# Shaping a minibinder against the toxin CcdB

The target was CcdB from Henriciella, a member of a bacterial toxin family known for poisoning DNA gyrase.

Target sequence: MDERFAVHEISDDPEQLIVLLQYPRVDTGPAVLVAPLLADKILRPIPPVTIDVVVRDKSFILATHQLSAFPKQLIGRRVGSLIDHEYDIQRALSRLFSGN

The starting design was a helical minibinder of 82 residues.

Starting sequence: SSEVFKQFLELTRKQFSRVQKYLEKNPGDDEDERRAILEQMKSTLEAQLDFYKEKADKDDEEAKEAIEGIEELIKEAEEKLQ

Backbone model:
Amino acid sequence: MDERFAVHEISDDPEQLIVLLQYPRVDTGPAVLVAPLLADKILRPIPPVTIDVVVRDKSFILATHQLSAFPKQLIGRRVGSLIDHEYDIQRALSRLFSGN
Amino acid sequence: SSEVFKQFLELTRKQFSRVQKYLEKNPGDDEDERRAILEQMKSTLEAQLDFYKEKADKDDEEAKEAIEGIEELIKEAEEKLQ
Repeated sequence: MDERFAVHEISDDPEQLIVLLQYPRVDTGPAVLVAPLLADKILRPIPPVTIDVVVRDKSFILATHQLSAFPKQLIGRRVGSLIDHEYDIQRALSRLFSGN
Repeated sequence: SSEVFKQFLELTRKQFSRVQKYLEKNPGDDEDERRAILEQMKSTLEAQLDFYKEKADKDDEEAKEAIEGIEELIKEAEEKLQ
């Protein structure tokens, strides 16, 4: 159903997009690990933990270091996928958790 | 620069508040679920904290403020877990 790196709206704030960071087959309990898509490019990128992406023809920064745990009920409509960025996202998460 | 740390802290506070409001509106008959959400949220705050401590220069005052803000949120989560 949900894919790793699927892009969703937040149920109570559909203007805010989030990206699922966990494999769908992993039992995460009542919450899922997500990271936000930030539309405002005045934020300074921090490669490799920030990744430039496009969703629905708009540019965003995926901020993996801004990871959050959301109740599953806050995960709204699926609007896209960042699977094409899989390597970059995996590298960002590896750098975040291992310092490499 | 230092402005970016403030913006990231505000985003973290916003997401923390969003989860807390969800838990308050759904006080729930499932205490185990509430605790699991709070524990996982606390874990993500700890990961953010470790990242900022690693990336911040020791003399960056605004990074220090962001770190203190995240530590405050961790303490709030811990209090709700008691």

The site centred on the target's loop and strand from H65 to P71, flanked by P30, A31, L43 and the helical residues Q73, L74 and L96. The binder's first two helices lay across it.

All structures and binding effects here were computed, and none was tested experimentally. Each candidate was built from the best design so far, the incumbent, and compared with it.

## 1. E33W and Q40V

The first candidate tried E33W and Q40V, and predicted binding dropped sharply. On the binder's second helix, E33 had rested against target P30, and Q40 against target A31. Both positions became hydrophobic, one much bulkier and the other branched. No reliable complex emerged, so neither substitution could be singled out, and the starting design stayed.

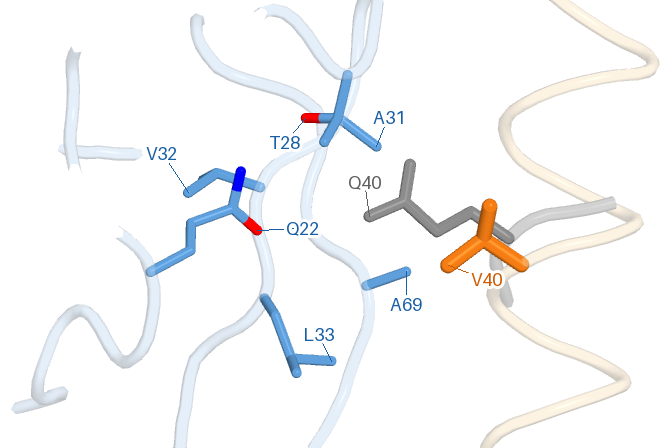
Q40V near target T28, A31 and A69, with the old side chain gray, the new one orange and target residues blue. Dashes in these pictures mark polar contacts in a single prediction; a bond that most other predictions lack is treated as absent in the text.

## 2. Y52T

Once Y52T was introduced, the modelled interaction weakened. Y52, on the second helix, had leaned on target H65 and hydrogen-bonded to target Q66. Threonine also carries a hydroxyl, but it made no lasting contact, presumably because it was too short. Tyrosine was retained.

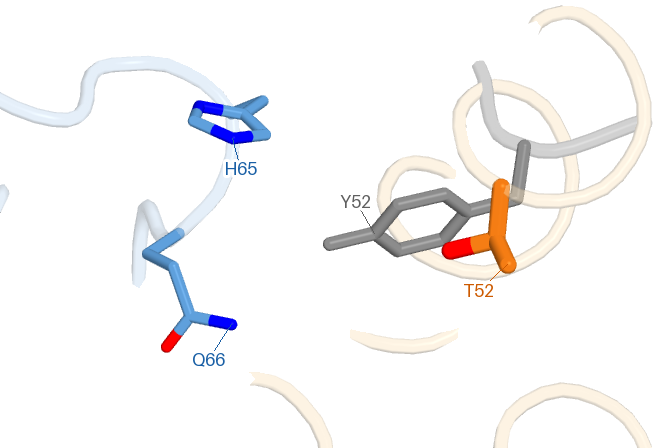
Y52T with target H65 and Q66.

## 3. Y22N

The Y22N candidate was predicted to bind far less strongly. On the first helix, Y22 had lain against target P71, Q73 and L74 while hydrogen-bonding to Q73. With asparagine, the binder could not be placed with confidence. A small amide apparently could not replace the ring's surface and reach, and it was discarded.

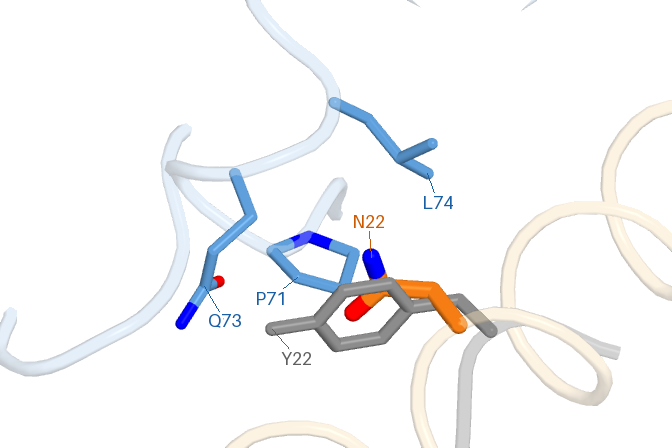
Y22N beside target P71, Q73 and L74.

## 4. R18I and A47V

Predicted engagement of the target intensified with R18I and A47V. On the first helix, R18 had formed salt bridges with target D12 and D13 and contacted target I10, F70 and L74; isoleucine only grazed that area. On the second, A47 had hardly reached target L67 and F97, whereas valine settled against both and against target L96. Binder Q48 also gained contact with target Q66.

Filling a hydrophobic patch plausibly outweighed the lost salt bridges, although neither substitution was tested alone. Both entered the new incumbent.

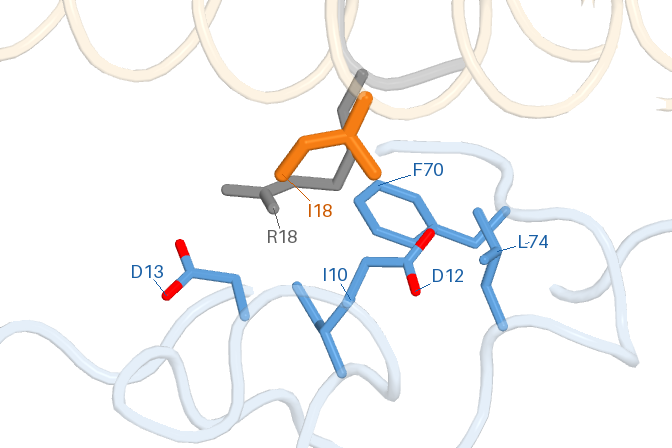
R18I with target I10, D12, D13, F70 and L74.

## 5. I37E and Q48L

With I37E and Q48L in place, computed binding fell steeply. Binder I37 had sat against target P30 and P71, and binder Q48 had hydrogen-bonded to the backbone of target L67. The candidate put a charge beside nonpolar rings and removed a polar group from a backbone partner. Either could explain why no dependable pose was found, and neither was kept.

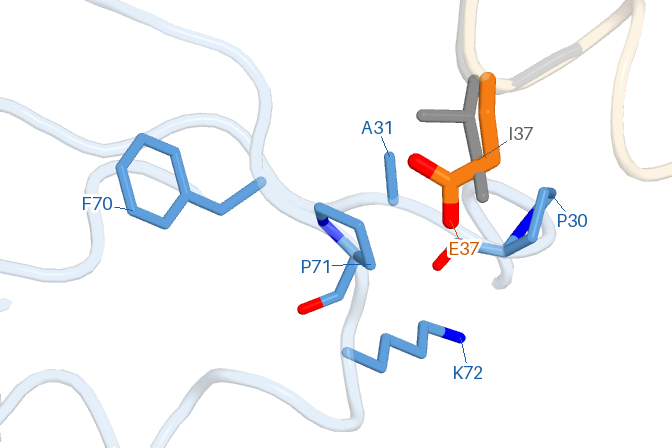
I37E, laid onto the earlier design's pose, near target P30 and P71.

## 6. Y22A and T44I

In the model, Y22A and T44I made the binder much less sticky toward the target. Alanine removed the ring that had met target P71, Q73 and L74. Isoleucine added bulk where T44, on the second helix, had fitted against target L67, S68 and A69. The binding arrangement became uncertain. Losing tyrosine might have sufficed, as with Y22N, leaving isoleucine's effect unknown. The incumbent stood.

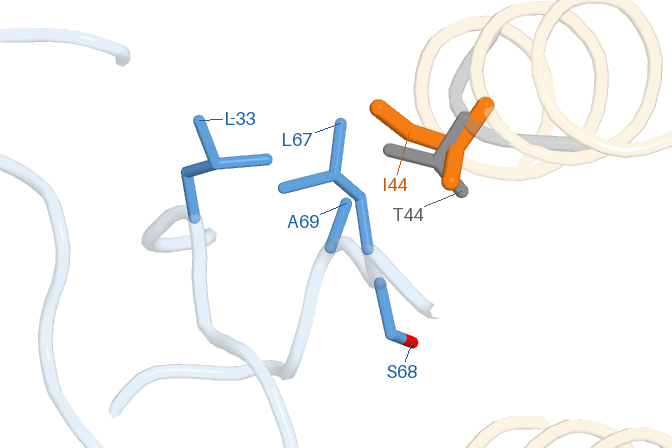
T44I beside target L67, S68 and A69.

## 7. Y22P and Q48R

Next came Y22P and Q48R, and predicted binding dropped heavily. Proline gave up the tyrosine's contacts around target Q73 and tends to disrupt helices. Arginine put a large charged group where glutamine had bonded to the backbone of target L67. Without a trustworthy pose, their effects could not be separated, and both were set aside.

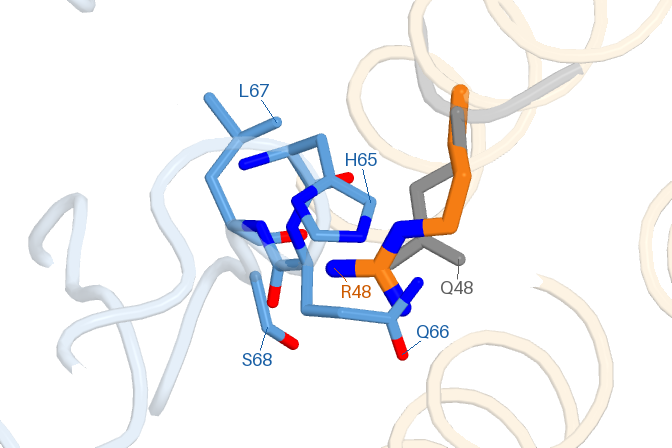
Q48R, laid onto the earlier design's pose, near target H65 through S68.

## 8. Q48W and Y52W

Once Q48W and Y52W were introduced, the computed interaction weakened greatly. Binder Q48 and Y52, a helical turn apart, had hydrogen-bonded to the target's L67 backbone and Q66, respectively. Neighbouring tryptophans may have crowded that loop, though no convincing complex formed to show it. The incumbent remained.

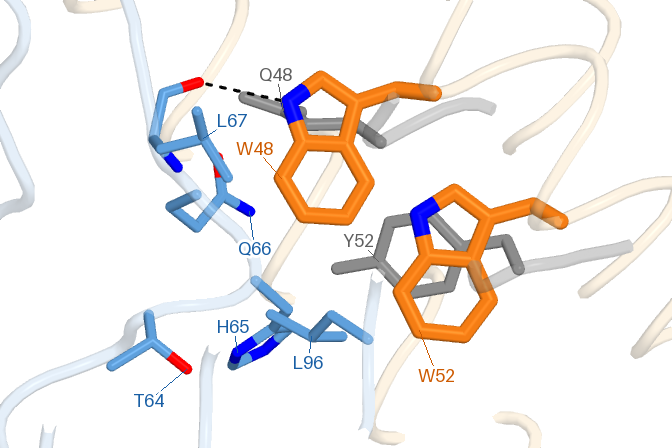
Q48W and Y52W near target H65, Q66, L67 and L96.

## 9. Q40L

The Q40L candidate probably bound less strongly, according to the model. In the incumbent, binder Q40 had hydrogen-bonded to the backbone of target T28. Leucine instead nestled against target A31, L33 and A69. The added hydrophobic contact apparently did not compensate for losing a polar group near the target's backbone, so glutamine stayed.

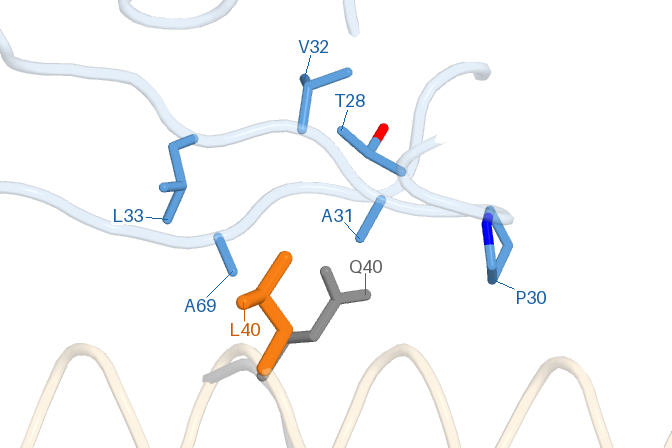
Q40L among target T28, A31, L33 and A69.

## 10. V4Q and Q48K

Modelled engagement intensified with V4Q and Q48K. Near the start of the first helix, V4 had only brushed target R44, while glutamine reached target I46. K48 preserved the contact with target Q66 and the hydrogen bond to the target's L67 backbone, and also lay against L67. Elsewhere, binder Q15 gained a hydrogen bond to the target's Q66 backbone and contact with target S68, while binder V47 left target L67.

Lysine's slender chain and terminal hydrogen-bond donor seemed to suit this loop, but the credit belonged to the pair. This candidate became the incumbent.

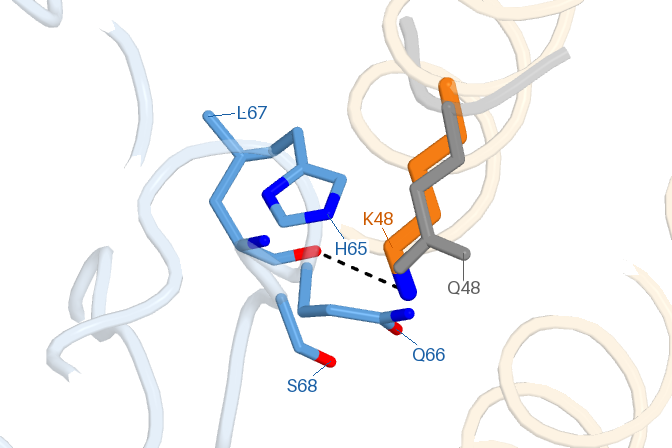
Q48K with target H65, Q66, L67 and S68.

## 11. Q15R and T44A

With Q15R and T44A in place, predicted binding fell a long way. On the first helix, arginine traded the bond to the target's Q66 backbone for one to target Q16, and met target P36 and F70. A44 kept contact with target S68 but lost L67 and A69. Together they seemed to loosen the hold on the centre of the site, despite added contacts from binder Q4 and V47. Neither was carried forward.

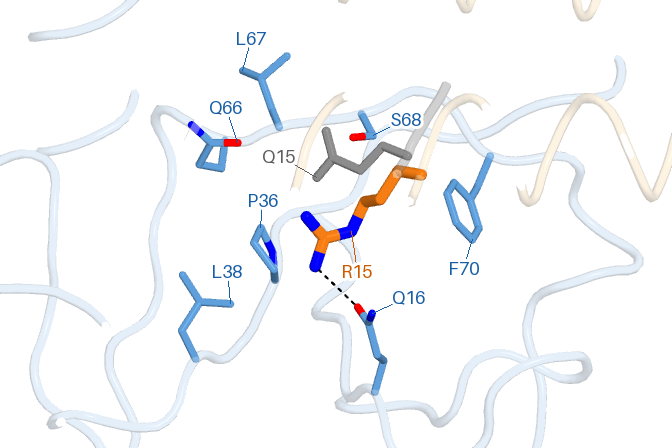
Q15R near target Q16, P36, Q66 and F70.

## 12. L11G and A36S

In the model, L11G and A36S left the binder less sticky. L11, on the first helix, had pressed against target L38 and Q66; glycine scarcely reached Q66. Binder S36 met target P30 just as alanine had. Binder Q7 and I18 gained contacts, while binder Q40 lost a hydrogen bond to the target's A31 backbone. Lost leucine packing and glycine's poor fit in helices were plausible causes, though not isolated. The incumbent held.

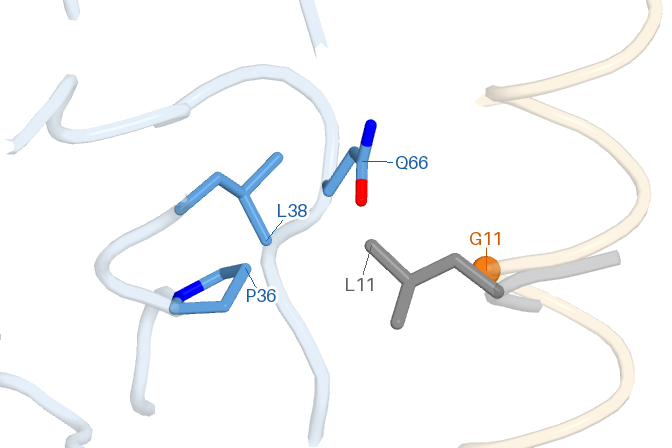
L11G beside target P36, L38 and Q66.

## 13. M41A and K48L

This candidate tried M41A and K48L, and computed binding dropped sharply. Binder position 41 only skimmed target A69, before and after. L48 still met target Q66 but could not hydrogen-bond to the target's L67 backbone, and binder Q15 exchanged its bond to the target's Q66 backbone for one to S68. Lost backbone bonds offered a likely explanation, although methionine might have supported the binder's own fold. Both substitutions were rejected.

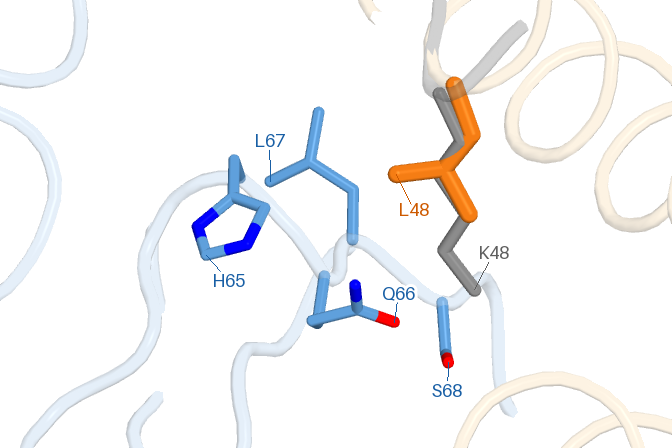
K48L with target H65 through S68.

## 14. K48R and F51L

Once K48R and F51L were introduced, the predicted interaction weakened severely. R48 retained the bond to the target's L67 backbone and added one to target Q66, but no longer lay against L67. On the second helix, F51 had spanned target V49, H65 and L96, whereas leucine reached only L96. Binder V47 also lost target L96, and binder Q15 lost target S68. Hydrogen bonding apparently could not offset the reduced packing, and the incumbent stayed.

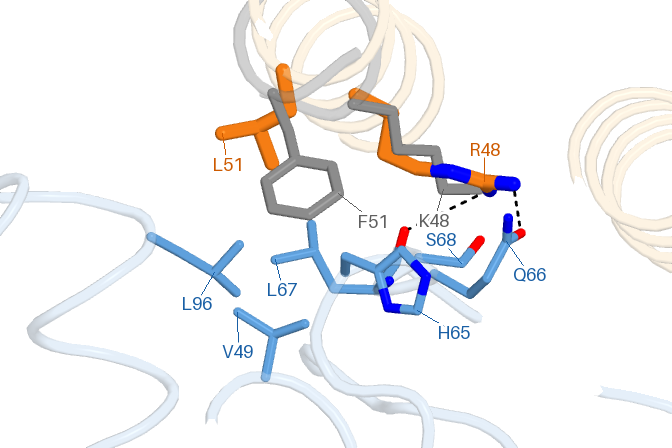
K48R and F51L near target V49, H65, Q66, L67 and L96.

## 15. F8Y

The F8Y candidate was predicted to bind more strongly. F8, on the first helix, had rested against target H65 and Q66. Tyrosine lay against target L43 and H65 and hydrogen-bonded to H65. Binder K48 and Y52 also gained contacts with that histidine, and binder Q4 with target R44, although binder Q40 lost its bonds to the target's T28 and A31 backbone.

This lone substitution suggested that an added hydroxyl could satisfy a polar neighbour while preserving aromatic packing. The candidate became the incumbent.

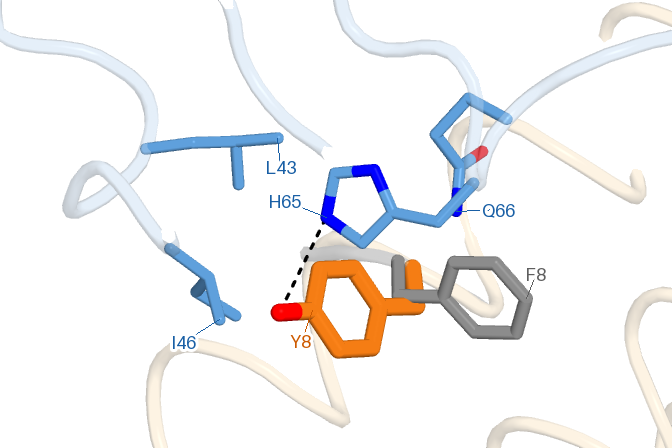
F8Y with target L43, I46, H65 and Q66.

## 16. Q15M and T44S

Computed engagement waned greatly with Q15M and T44S. Methionine turned toward target I10 and F70, giving up glutamine's bond to the target's Q66 backbone and its contact with S68. S44 kept target L67 and S68 but lost A69. Binder Y8, L11 and T12 gained contacts, while binder Q4 lost target L43 and R44. As with Q15R, losing the backbone bond was a plausible cause. Neither substitution was kept.

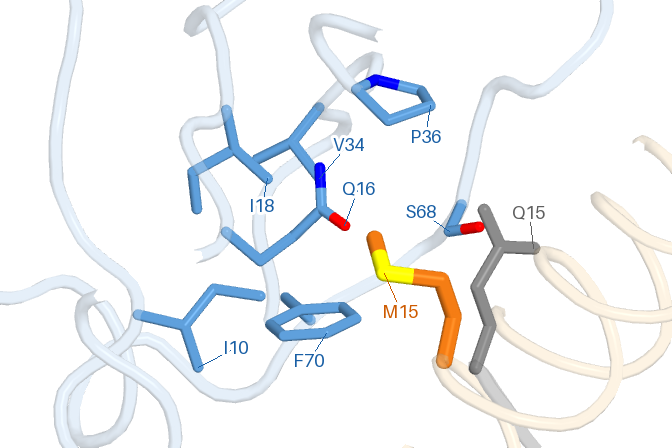
Q15M near target I10, S68 and F70.

## 17. Q40I

With Q40I in place, modelled binding fell steeply. Glutamine had contacted target A31, while isoleucine met target A69, and binder Y52 lost its packing against target H65. These modest shifts did not explain so large a decline, though valine and leucine here had also appeared in losing candidates. Glutamine remained.

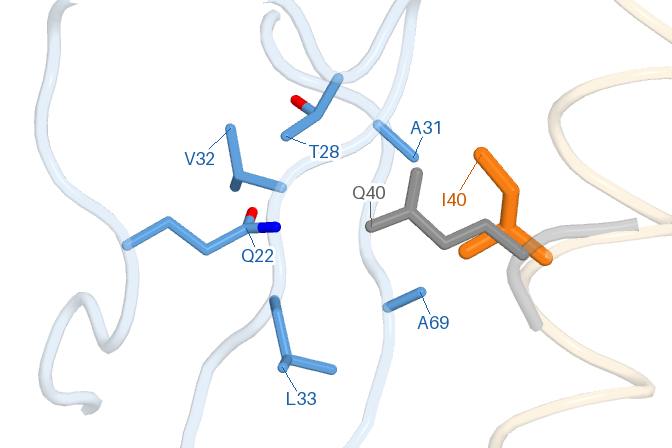
Q40I near target T28, A31, L33 and A69.

## 18. Q40D and T44S

In the model, Q40D and T44S left the binder about as sticky as before. D40 kept the contact with target A31, consistent with a preference for polar residues there. S44 retained only target S68. Serine's tolerance in this pairing cast more suspicion on Q15M in candidate 16, without settling the matter. The incumbent was unchanged.

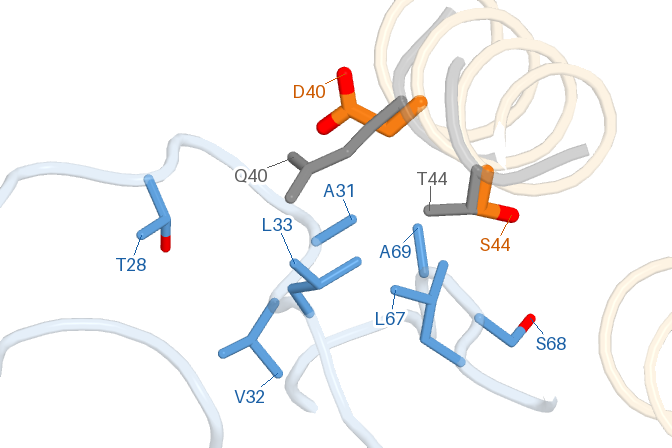
Q40D and T44S near target A31, L67, S68 and A69.

## What the target wanted

The best design was candidate 15, carrying V4Q, F8Y, R18I, A47V and Q48K. It had a confidently modelled interface and was predicted to bind far better than the start.

Final sequence: SSEQFKQYLELTRKQFSIVQKYLEKNPGDDEDERRAILEQMKSTLEVKLDFYKEKADKDDEEAKEAIEGIEELIKEAEEKLQ

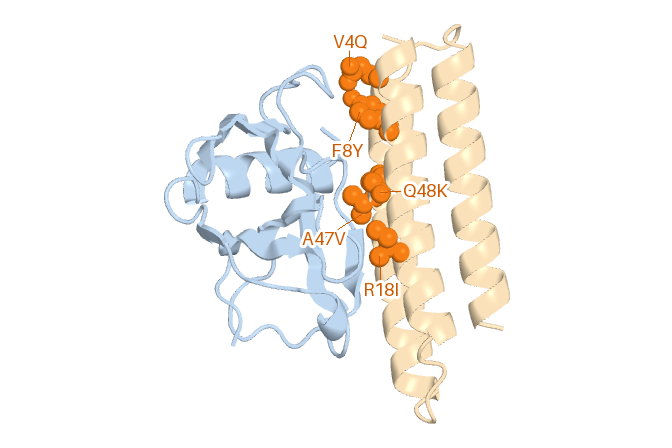
The final complex, with the target pale blue, the binder pale orange and side chains differing from the start as orange spheres.

The predictions favored tyrosines at binder positions 8, 22 and 52, pairing ring contacts with hydrogen bonds around target H65, Q66 and Q73. They also favored a polar residue at binder position 40, beside target A31.

Paired substitutions gave less certain support for binder Q15 and K48, bonding to the target's Q66 and L67 backbone, and for binder T44 fitting alongside. The same caution applied to the binder's hydrophobic contacts: L11 against target L38, I37 against target P30 and P71, and V47 and F51 around target L96.

The predictions argued against shrinking the binder's aromatic residues, making position 40 hydrophobic, or trading backbone hydrogen bonds for nonpolar contact. They favored close packing that kept the target's polar groups partnered.